Scientist: The target is a putative bacterial tRNA (cytidine(34)-2'-O)-methyltransferase, with this sequence: MSFSLILYEPLIPSNTGSIGRLCVNLGIKLHLIEPLGFSLSDSKLKRAGLDYWPRLDYETHDSIPGNLNGRVIAFTTKGDTSLWDVNFQKNDFLLFGREDIGLPEEVKQNSDLRVRIPMIPNERSLNLAMSVSVASYEALRQLRKNAELKHM

The starting binder is: QPRRNSDFGLTEEERAELPEYRKNYMKQKIKRLVRKANELLSSKGGKDKGEALKEFAKLIIELLRQ

Structure prediction before any mutation:
Amino acid sequence: MSFSLILYEPLIPSNTGSIGRLCVNLGIKLHLIEPLGFSLSDSKLKRAGLDYWPRLDYETHDSIPGNLNGRVIAFTTKGDTSLWDVNFQKNDFLLFGREDIGLPEEVKQNSDLRVRIPMIPNERSLNLAMSVSVASYEALRQLRKNAELKHM
Amino acid sequence: QPRRNSDFGLTEEERAELPEYRKNYMKQKIKRLVRKANELLSSKGGKDKGEALKEFAKLIIELLRQ
């Protein structure tokens, strides 16, 4: 286990489904902060993740737990640190907000880091699942020398 | 509710479905508020019921302003 993901109140089931598949492929844990915009039995979620969901290591929470054993790294277009400048660590929690409004300001300020994914100005931001994928693979690129991740 | 620079892009299909997902989110949020209210209004529970009722009312008002 190297790093984990937190989705804060995700609304769109297909994004969570795609992210769940990513988590199974990378061997990382997925945290879902309620409320969600869909039921975990939703057909659109099932369609995206039918064959992998039993292998997904996930947990739901009423709020971001206060006893996490690593840094909380909030991803937001207003982040003061570029993705390229982050030194990812074991036990980091990569936090992403709702598809339509992002993260509440209080949640961002309580996070240890606020990171942006660089993009060309004046273009539409990346989709949630794409943002998670880009961030996860940069973190993996940095951490892949860990003995448990050397096959990556 | 003002739209700040959005953290994520949405397709036209996603934008069309967004009202339904927001409605589901609101239903779940209301269920949590009702559950909390029932815990506070229990005949056996609750010291400081007055303050708890104020907090519940505040949460309802915040929900309706959304």

Colleague: All the structures and effects on binding here come from a prediction model, not from measurement.

Scientist: Does G9Y/E17W/R32N disrupt the binder's association with the target?

Colleague: No, predicted association is about the same. In the binder's N-terminal loop, Tyr9 keeps glycine's backbone hydrogen bond to target Leu126 and rests against Arg124 and Leu126. In the first helix, Trp17 gives up a salt bridge to target Lys44, and Asn32 a hydrogen bond to target Asp62. The starting binder remains the best design so far.

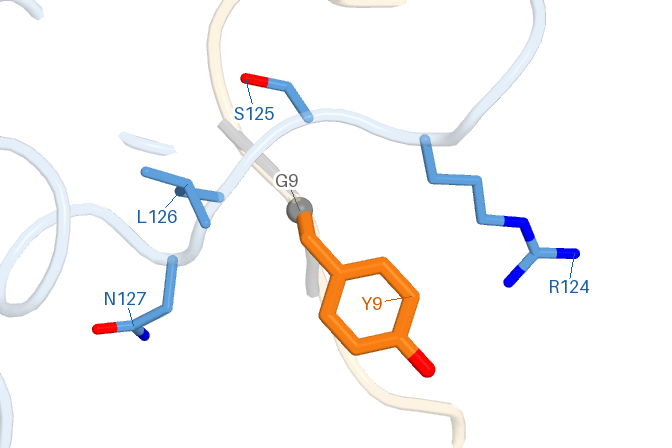
G9Y beside target Arg124, Ser125, Leu126 and Asn127, with the old side chain gray, the new one orange and target residues blue. Here and below, any dashes link polar atoms that lie close in one sampled model; the description keeps to bonds found in a majority of the models.

Scientist: Is binding diminished in the D7M/L10A/E14I variant?

Colleague: Yes, it is predicted to weaken, so we drop these mutations. Binder Asp7 hydrogen-bonds to target Thr76 and Thr77, which methionine cannot reproduce. Ala10 loses the backbone bond to target Arg124, and Ile14 only grazes target Ile12. The binder shifts, and its Phe8 leaves target Phe96 and Gly97, suggesting a less securely seated loop.

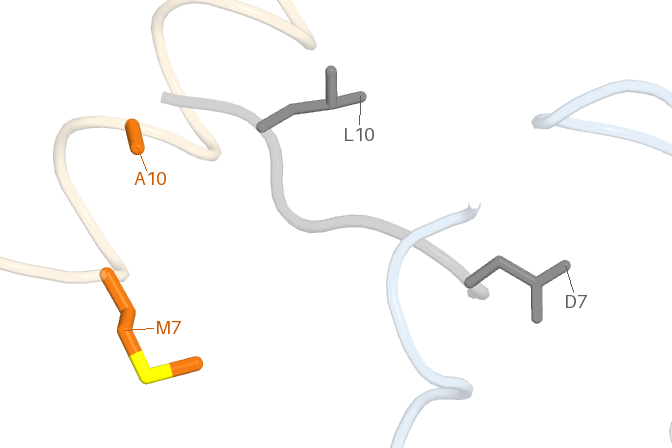
D7M and L10A, with the old binder laid onto the new pose and no target residue close enough to draw.

Scientist: What consequence does R22I/Y25E/Q28V have for binding?

Colleague: Predicted binding becomes far weaker, and the variant is discarded. Along the binder's first helix, Arg22 pairs with target Asp100, Gln28 bonds to the backbone of target Leu36, and Tyr25 covers target Leu11, Pro35 and Leu36 while bonding to Glu9. The variant cannot be placed reliably, so I can only infer that losing that ring and putting an acid near Glu9 contributes.

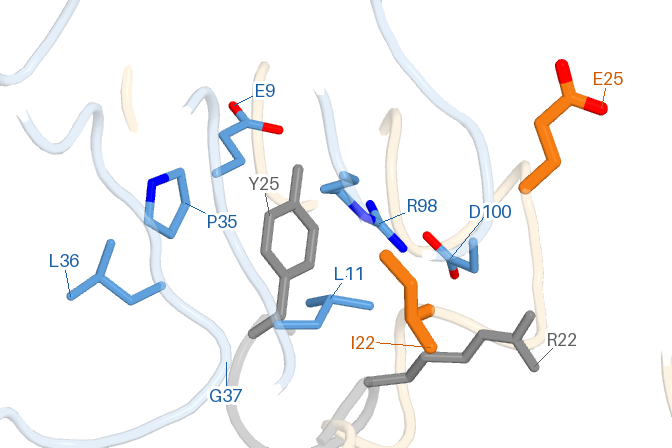
Y25E and R22I, laid onto the earlier pose near target Glu9, Leu11, Pro35, Arg98 and Asp100.

Scientist: Does R3Y/F8Y/Y21A disrupt association?

Colleague: No, modelled association is essentially unaffected. Binder Phe8 nestles among target residues 96 to 99, Asn127, Leu128 and Ser131. Tyrosine keeps most of that and bonds to the Gly97 backbone. Tyr3, replacing a scarcely engaged arginine, leans on target Arg124. Ala21 keeps target Leu11 but lets go of Ile12, Pro13 and Lys44.

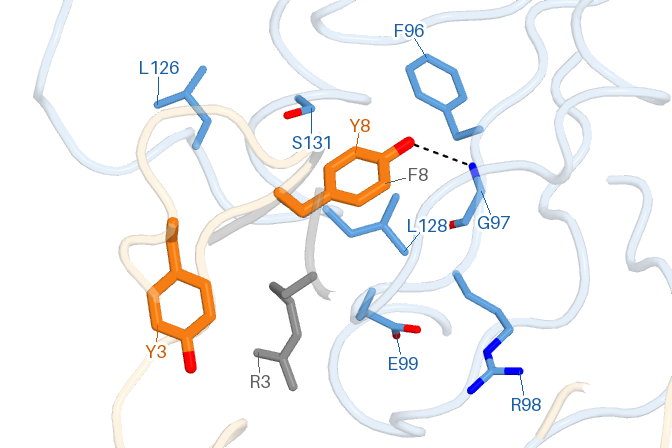
F8Y and R3Y, with target Phe96, Gly97, Arg98, Glu99, Leu128 and Ser131.

Scientist: Is binding diminished with F8Y/G9A/Y21A?

Colleague: No, it is predicted to hold about level. Binder Tyr8 again bonds to target Gly97, and Ala9 preserves the backbone link to target Leu126. Ala21 again retains only target Leu11, so the ring at 21 looks dispensable, at least alongside Tyr8.

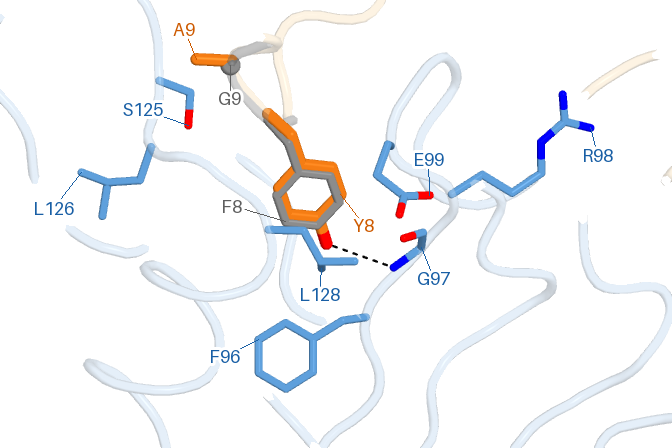
F8Y and G9A near target Gly97, Glu99, Ser125, Leu126 and Leu128.

Scientist: What does E14D/Y21W/R32T do to binding?

Colleague: Very little, by prediction. The shorter Asp14 still meets target Ile12. Trp21 covers the same nonpolar target patch as tyrosine, Leu11, Ile12 and Pro13, without the hydrogen bond to Lys44. Thr32 loses target Asp62, but binder Arg35 forms a salt bridge there, perhaps compensating.

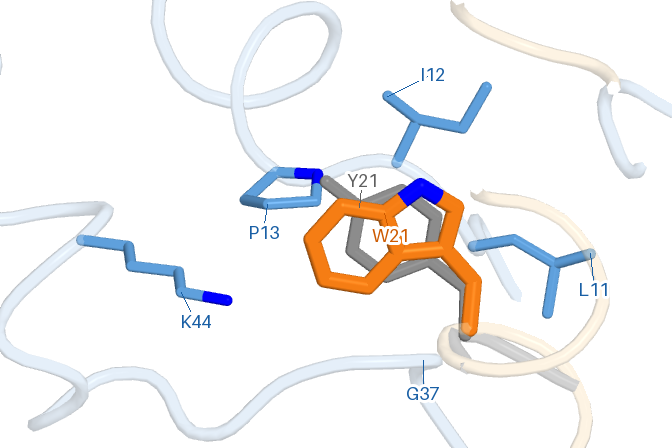
Y21W against target Leu11, Ile12, Pro13, Gly37 and Lys44.

Scientist: Does G9S/L10Q/R32Y disrupt association?

Colleague: No, computed association hardly moves. Ser9 adds hydroxyl bonds to the target backbone at Ser125 and Asn127. Gln10 swaps a link to target Arg124 for one to Glu99, and Tyr32 lies against target Asp62 instead of bonding to it. These new polar contacts bring no clear gain, and we still keep the starting binder.

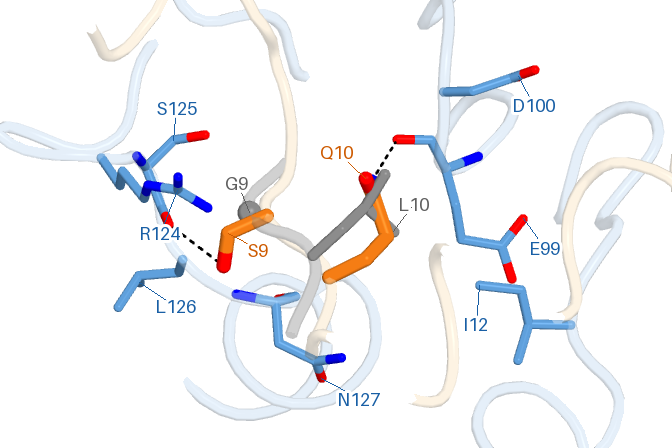
G9S and L10Q among target Glu99, Arg124, Ser125, Leu126 and Asn127.

Scientist: Is binding diminished in D7R/F8L/E17D?

Colleague: Yes, diminished in the prediction, so it is set aside. Arg7 abandons target Thr76 and Thr77, holding Ser125 through its backbone alone. Leu8 touches only target Glu99 and Asp100, leaving the pocket that phenylalanine fills. Asp17 keeps the salt bridge to target Lys44, which makes the loop mutations the likelier cause.

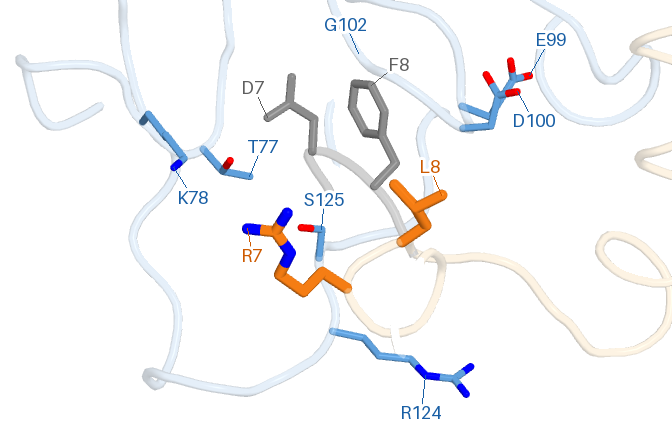
F8L and D7R near target Thr77, Glu99, Asp100, Gly102 and Ser125.

Scientist: What consequence does D7Q/Y21M/Q28V have?

Colleague: Binding is expected to become much weaker, and we leave these behind too. Gln7 keeps target Gly102 but loses the threonine bonds. Met21 retains target Leu11 and Pro13. Val28 trades the bond to target Leu36 for contact with Pro35. Both variants carrying Val28 fare badly, possibly because a beta-branched residue suits a helix poorly, though neither isolates it.

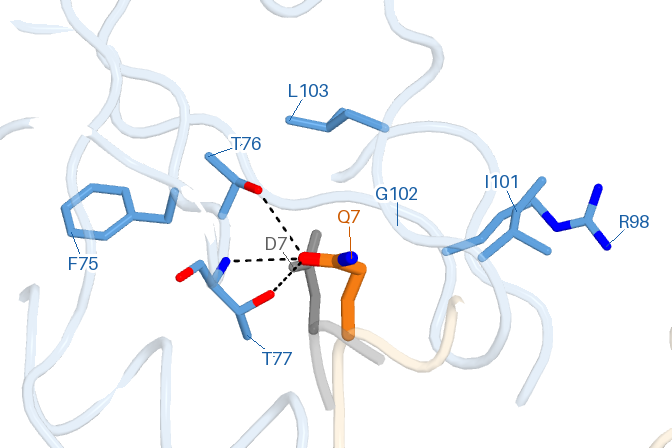
D7Q beside target Thr76, Thr77, Arg98, Ile101 and Gly102.

Scientist: Does D7Y/Y25W/Q28M disrupt association?

Colleague: No, association is predicted to stay much as it is. Tyr7 preserves aspartate's bonds to target Thr76 and Thr77, so a negative charge seems unnecessary there. Trp25 still bonds to target Glu9 and covers Leu11 and Pro35. Met28, like valine, exchanges target Leu36 for Pro35, so that lost bond alone probably doesn't explain the Val28 results.

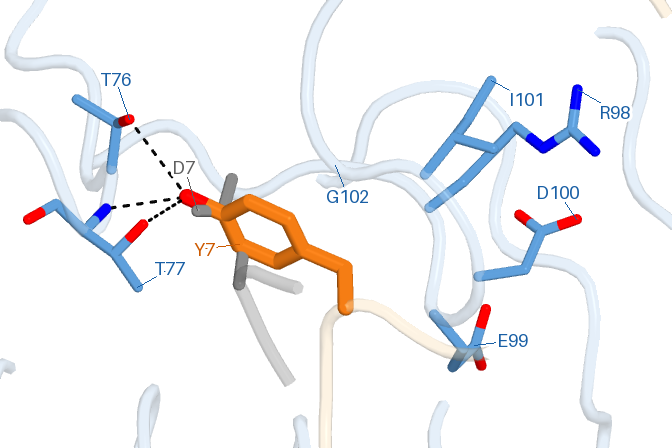
D7Y with target Thr76, Thr77, Glu99, Asp100, Ile101 and Gly102.

Scientist: Is binding diminished with F8A/L10F/Y25E?

Colleague: Yes, predicted binding falls sharply, and the variant is rejected. Ala8 vacates the target pocket around Phe96 and Leu128. Glu25 gains a salt bridge to target Arg98, but loses Leu11 and Leu36 and sits near the similarly charged Glu9. Phe10 finds target Ile12, Glu99 and Asp100 as the binder shifts. That apparently cannot replace the rings at 8 and 25.

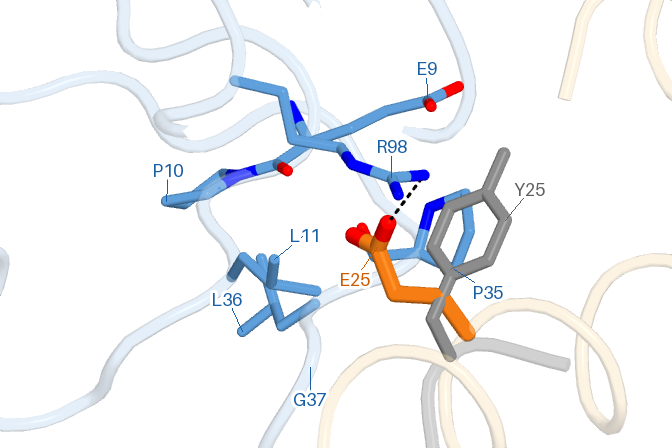
Y25E near target Glu9, Leu11, Pro35, Leu36 and Arg98.

Scientist: What follows from R3K/D7Q/L10M?

Colleague: No real change in modelled binding. Lys3 makes no lasting contact, though arginine contributes little there either. Gln7 loses the target threonines, while flexible Met10 settles against target Ile12, Glu99 and Asp100. Losing the threonine bonds is evidently tolerable in some combinations, so D7Q alone is unlikely to explain the earlier large drop.

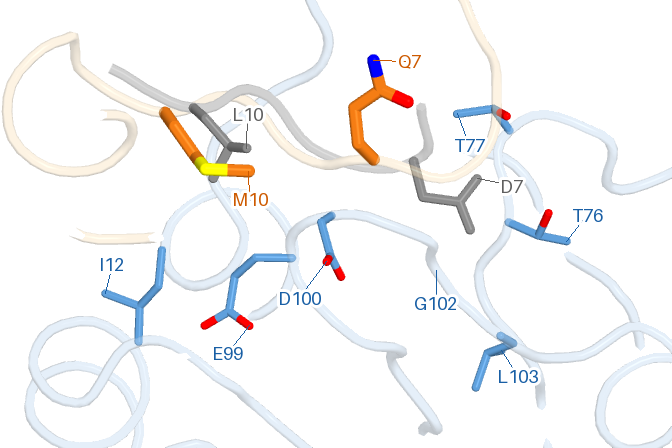
D7Q and L10M near target Ile12, Thr76, Thr77, Glu99 and Asp100.

Scientist: Does D7E/Y21A/K29L disrupt association?

Colleague: No, predicted association is about equal. The longer Glu7 keeps hydrogen bonds to target Thr77, loses Thr76, and pairs its backbone with Asp100. Ala21 again touches only target Leu11, and Leu29 rests on target Pro35 as lysine does. The starting binder is still the best design so far.

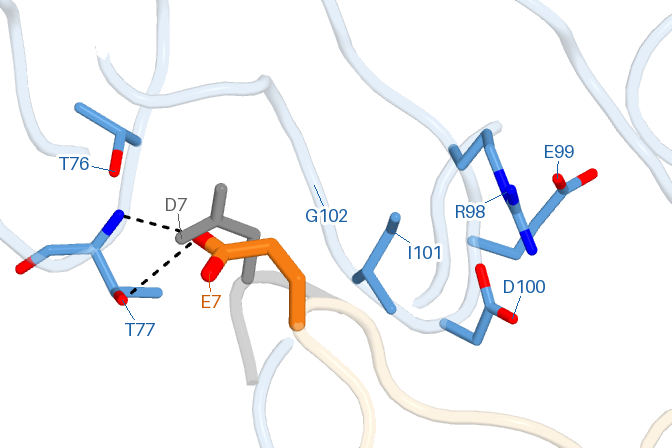
D7E beside target Thr76, Thr77, Glu99, Asp100 and Gly102.

Scientist: Is binding diminished in D7E/N24Y/R32M?

Colleague: No, it is predicted to be enhanced, and this becomes the best design so far. Glu7 holds target Thr77, with backbone bonds to Glu99, Asp100 and Ser125. Tyr24 spreads over target Gly37, Phe38 and Ser39, where asparagine reaches only Gly37. Met32 trades a hydrogen bond for contact with target Pro35 and Asp62, and binder Arg35 pairs with that aspartate. Broader helix packing may help, but the credit belongs to the set.

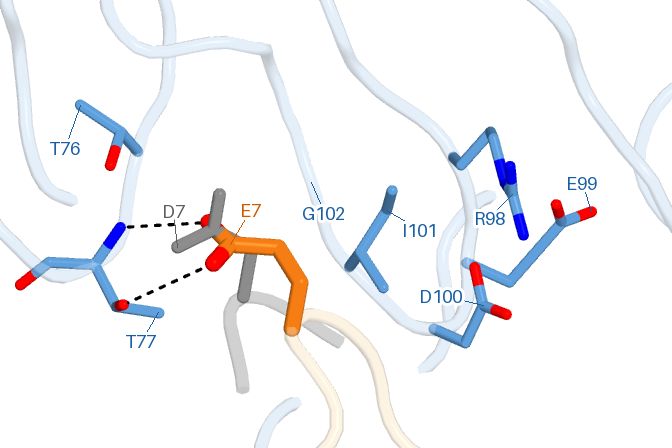
D7E among target Thr76, Thr77, Arg98, Glu99, Asp100 and Gly102.

Scientist: Building on that design, what consequence does E17D/R22Y/K58F have?

Colleague: Practically none for computed binding, so they are not kept. Asp17 scarcely reaches target Lys44. Tyr22 gives up the salt bridge to target Asp100, but also removes a positive charge near Arg98, which may offset it. In the binder's second helix, Phe58 replaces a salt bridge to target Glu106 with simple packing.

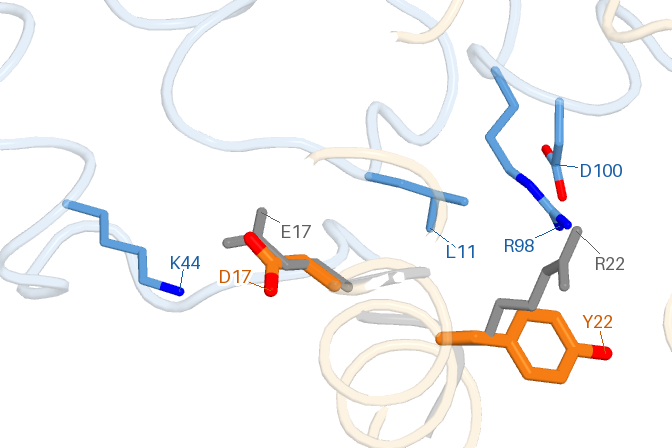
R22Y and E17D with target Leu11, Lys44, Arg98 and Asp100.

Scientist: Does S6T/G9A/E62L disrupt association?

Colleague: No, the prediction is roughly unchanged, and the best design so far stands. Thr6 touches target Asp100 as serine does. Ala9 keeps the backbone bond to target Leu126 and adds packing there. Binder Leu62 removes an acid near target Glu9 but finds no stable partner, and relieving that repulsion brings no evident benefit.

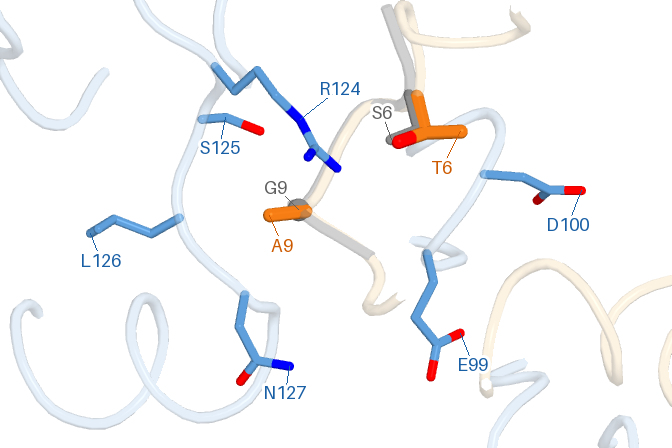
G9A and S6T near target Glu99, Asp100, Ser125 and Leu126.

Scientist: Is binding diminished with L18A/Y21R/E62M?

Colleague: No, it is expected to be undiminished, though no better. Ala18 loses leucine's contact with target Ile12. Arg21's long chain still lies on target Leu11 and Pro13, while its charge pairs with Asp42 at the price of approaching Lys44. Binder Met62, like leucine, stays unengaged.

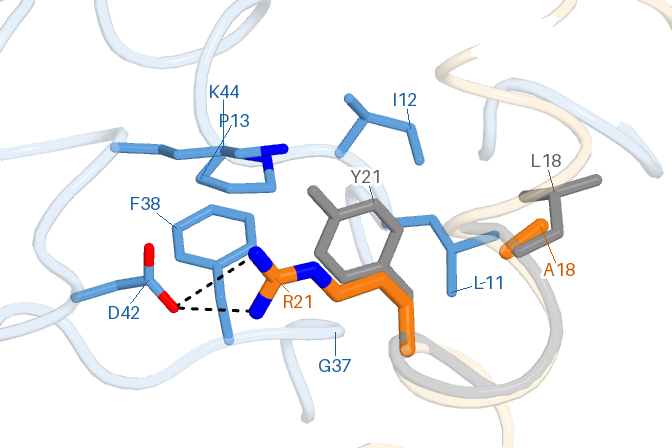
Y21R and L18A beside target Leu11, Ile12, Pro13, Asp42 and Lys44.

Scientist: What consequence does E7V/L18D/R35K have?

Colleague: Predicted binding becomes far weaker, with no dependable placement of the binder, so these are dropped. Valine cannot make Glu7's side-chain bonds to target Thr77. Asp18 puts a charge where leucine meets target Ile12, and Lys35 alters the partner of target Asp62. Since alanine is tolerated at 18, the charge may matter more than the lost bulk, but the contacts can't settle it.

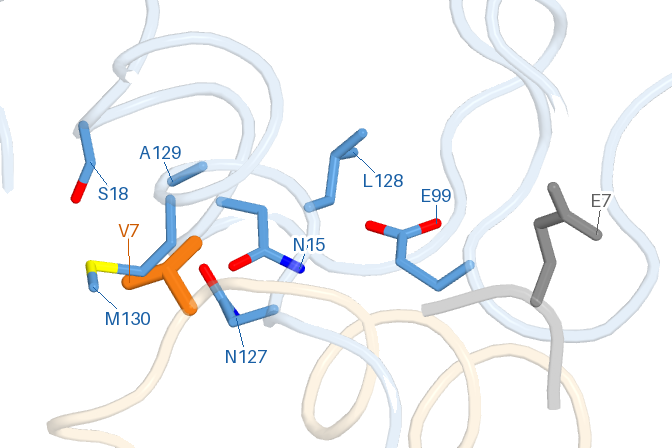
E7V, laid onto the earlier pose, with target Asn15, Glu99, Asn127, Leu128 and Met130.

Scientist: Does G9F/K29L/L41I disrupt association?

Colleague: No, association is predicted to be promoted, and all three are kept. Phe9 lies against target Arg124 and Leu126 while preserving the backbone bond to Leu126. Leu29 stays on target Pro35 but gives up lysine's salt bridge to target Glu9, which binder Arg65 now engages. Position 41 has no steady contact before or after. Tyr9 and Leu29 each appear earlier in variants without a gain, so I can't single out a cause.

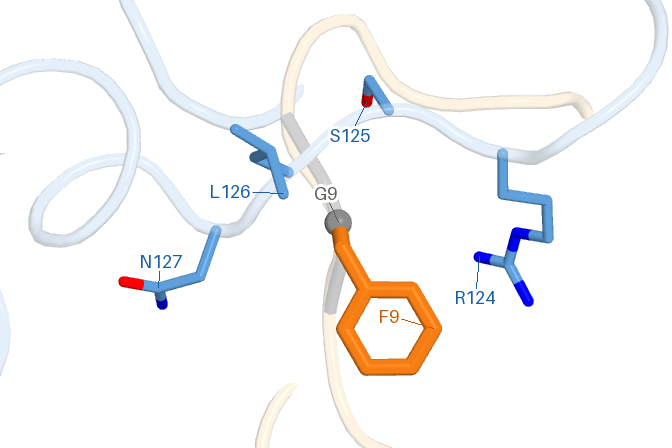
G9F against target Arg124, Ser125, Leu126 and Asn127.

Scientist: Which design is best overall?

Colleague: That last one, carrying D7E/G9F/N24Y/K29L/R32M/L41I. It is predicted to bind better than the start, with a confidently modelled interface. Its sequence is: QPRRNSEFFLTEEERAELPEYRKYYMKQLIKMLVRKANELISSKGGKDKGEALKEFAKLIIELLRQ

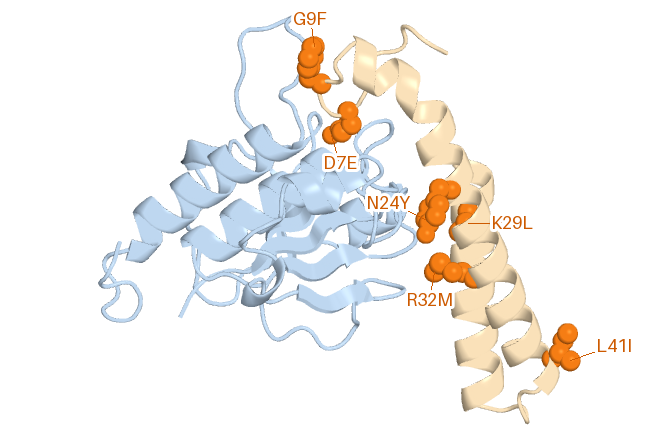
The final complex, with the target pale blue, the binder pale orange and side chains that differ from the start as orange spheres.

Scientist: What does this target want from a binder?

Colleague: The predictions favor aromatic rings at binder positions 8 and 25: phenylalanine or tyrosine at 8, between target Gly97 and Leu128, and tyrosine or tryptophan at 25, over target Leu11 and Pro35 and bonding to Glu9. Position 7 generally does well with a side chain that hydrogen-bonds to target Thr77. Position 9 accepts small or aromatic residues, all keeping the backbone bond to target Leu126.

The best design combines Phe9 with Tyr24 over target Gly37 to Ser39, and nonpolar Leu29 and Met32 around target Pro35. Position 21 is fairly permissive, and the salt bridges from 17 and 22 seem expendable.

The predictions disfavor leucine or alanine at 8, glutamate at 25, valine at 28, methionine, arginine or valine at 7, and aspartate at 18. Each appears only alongside other mutations, so the firmest warnings are the recurring ones: losing the ring at 8, an acid at 25 and valine at 28.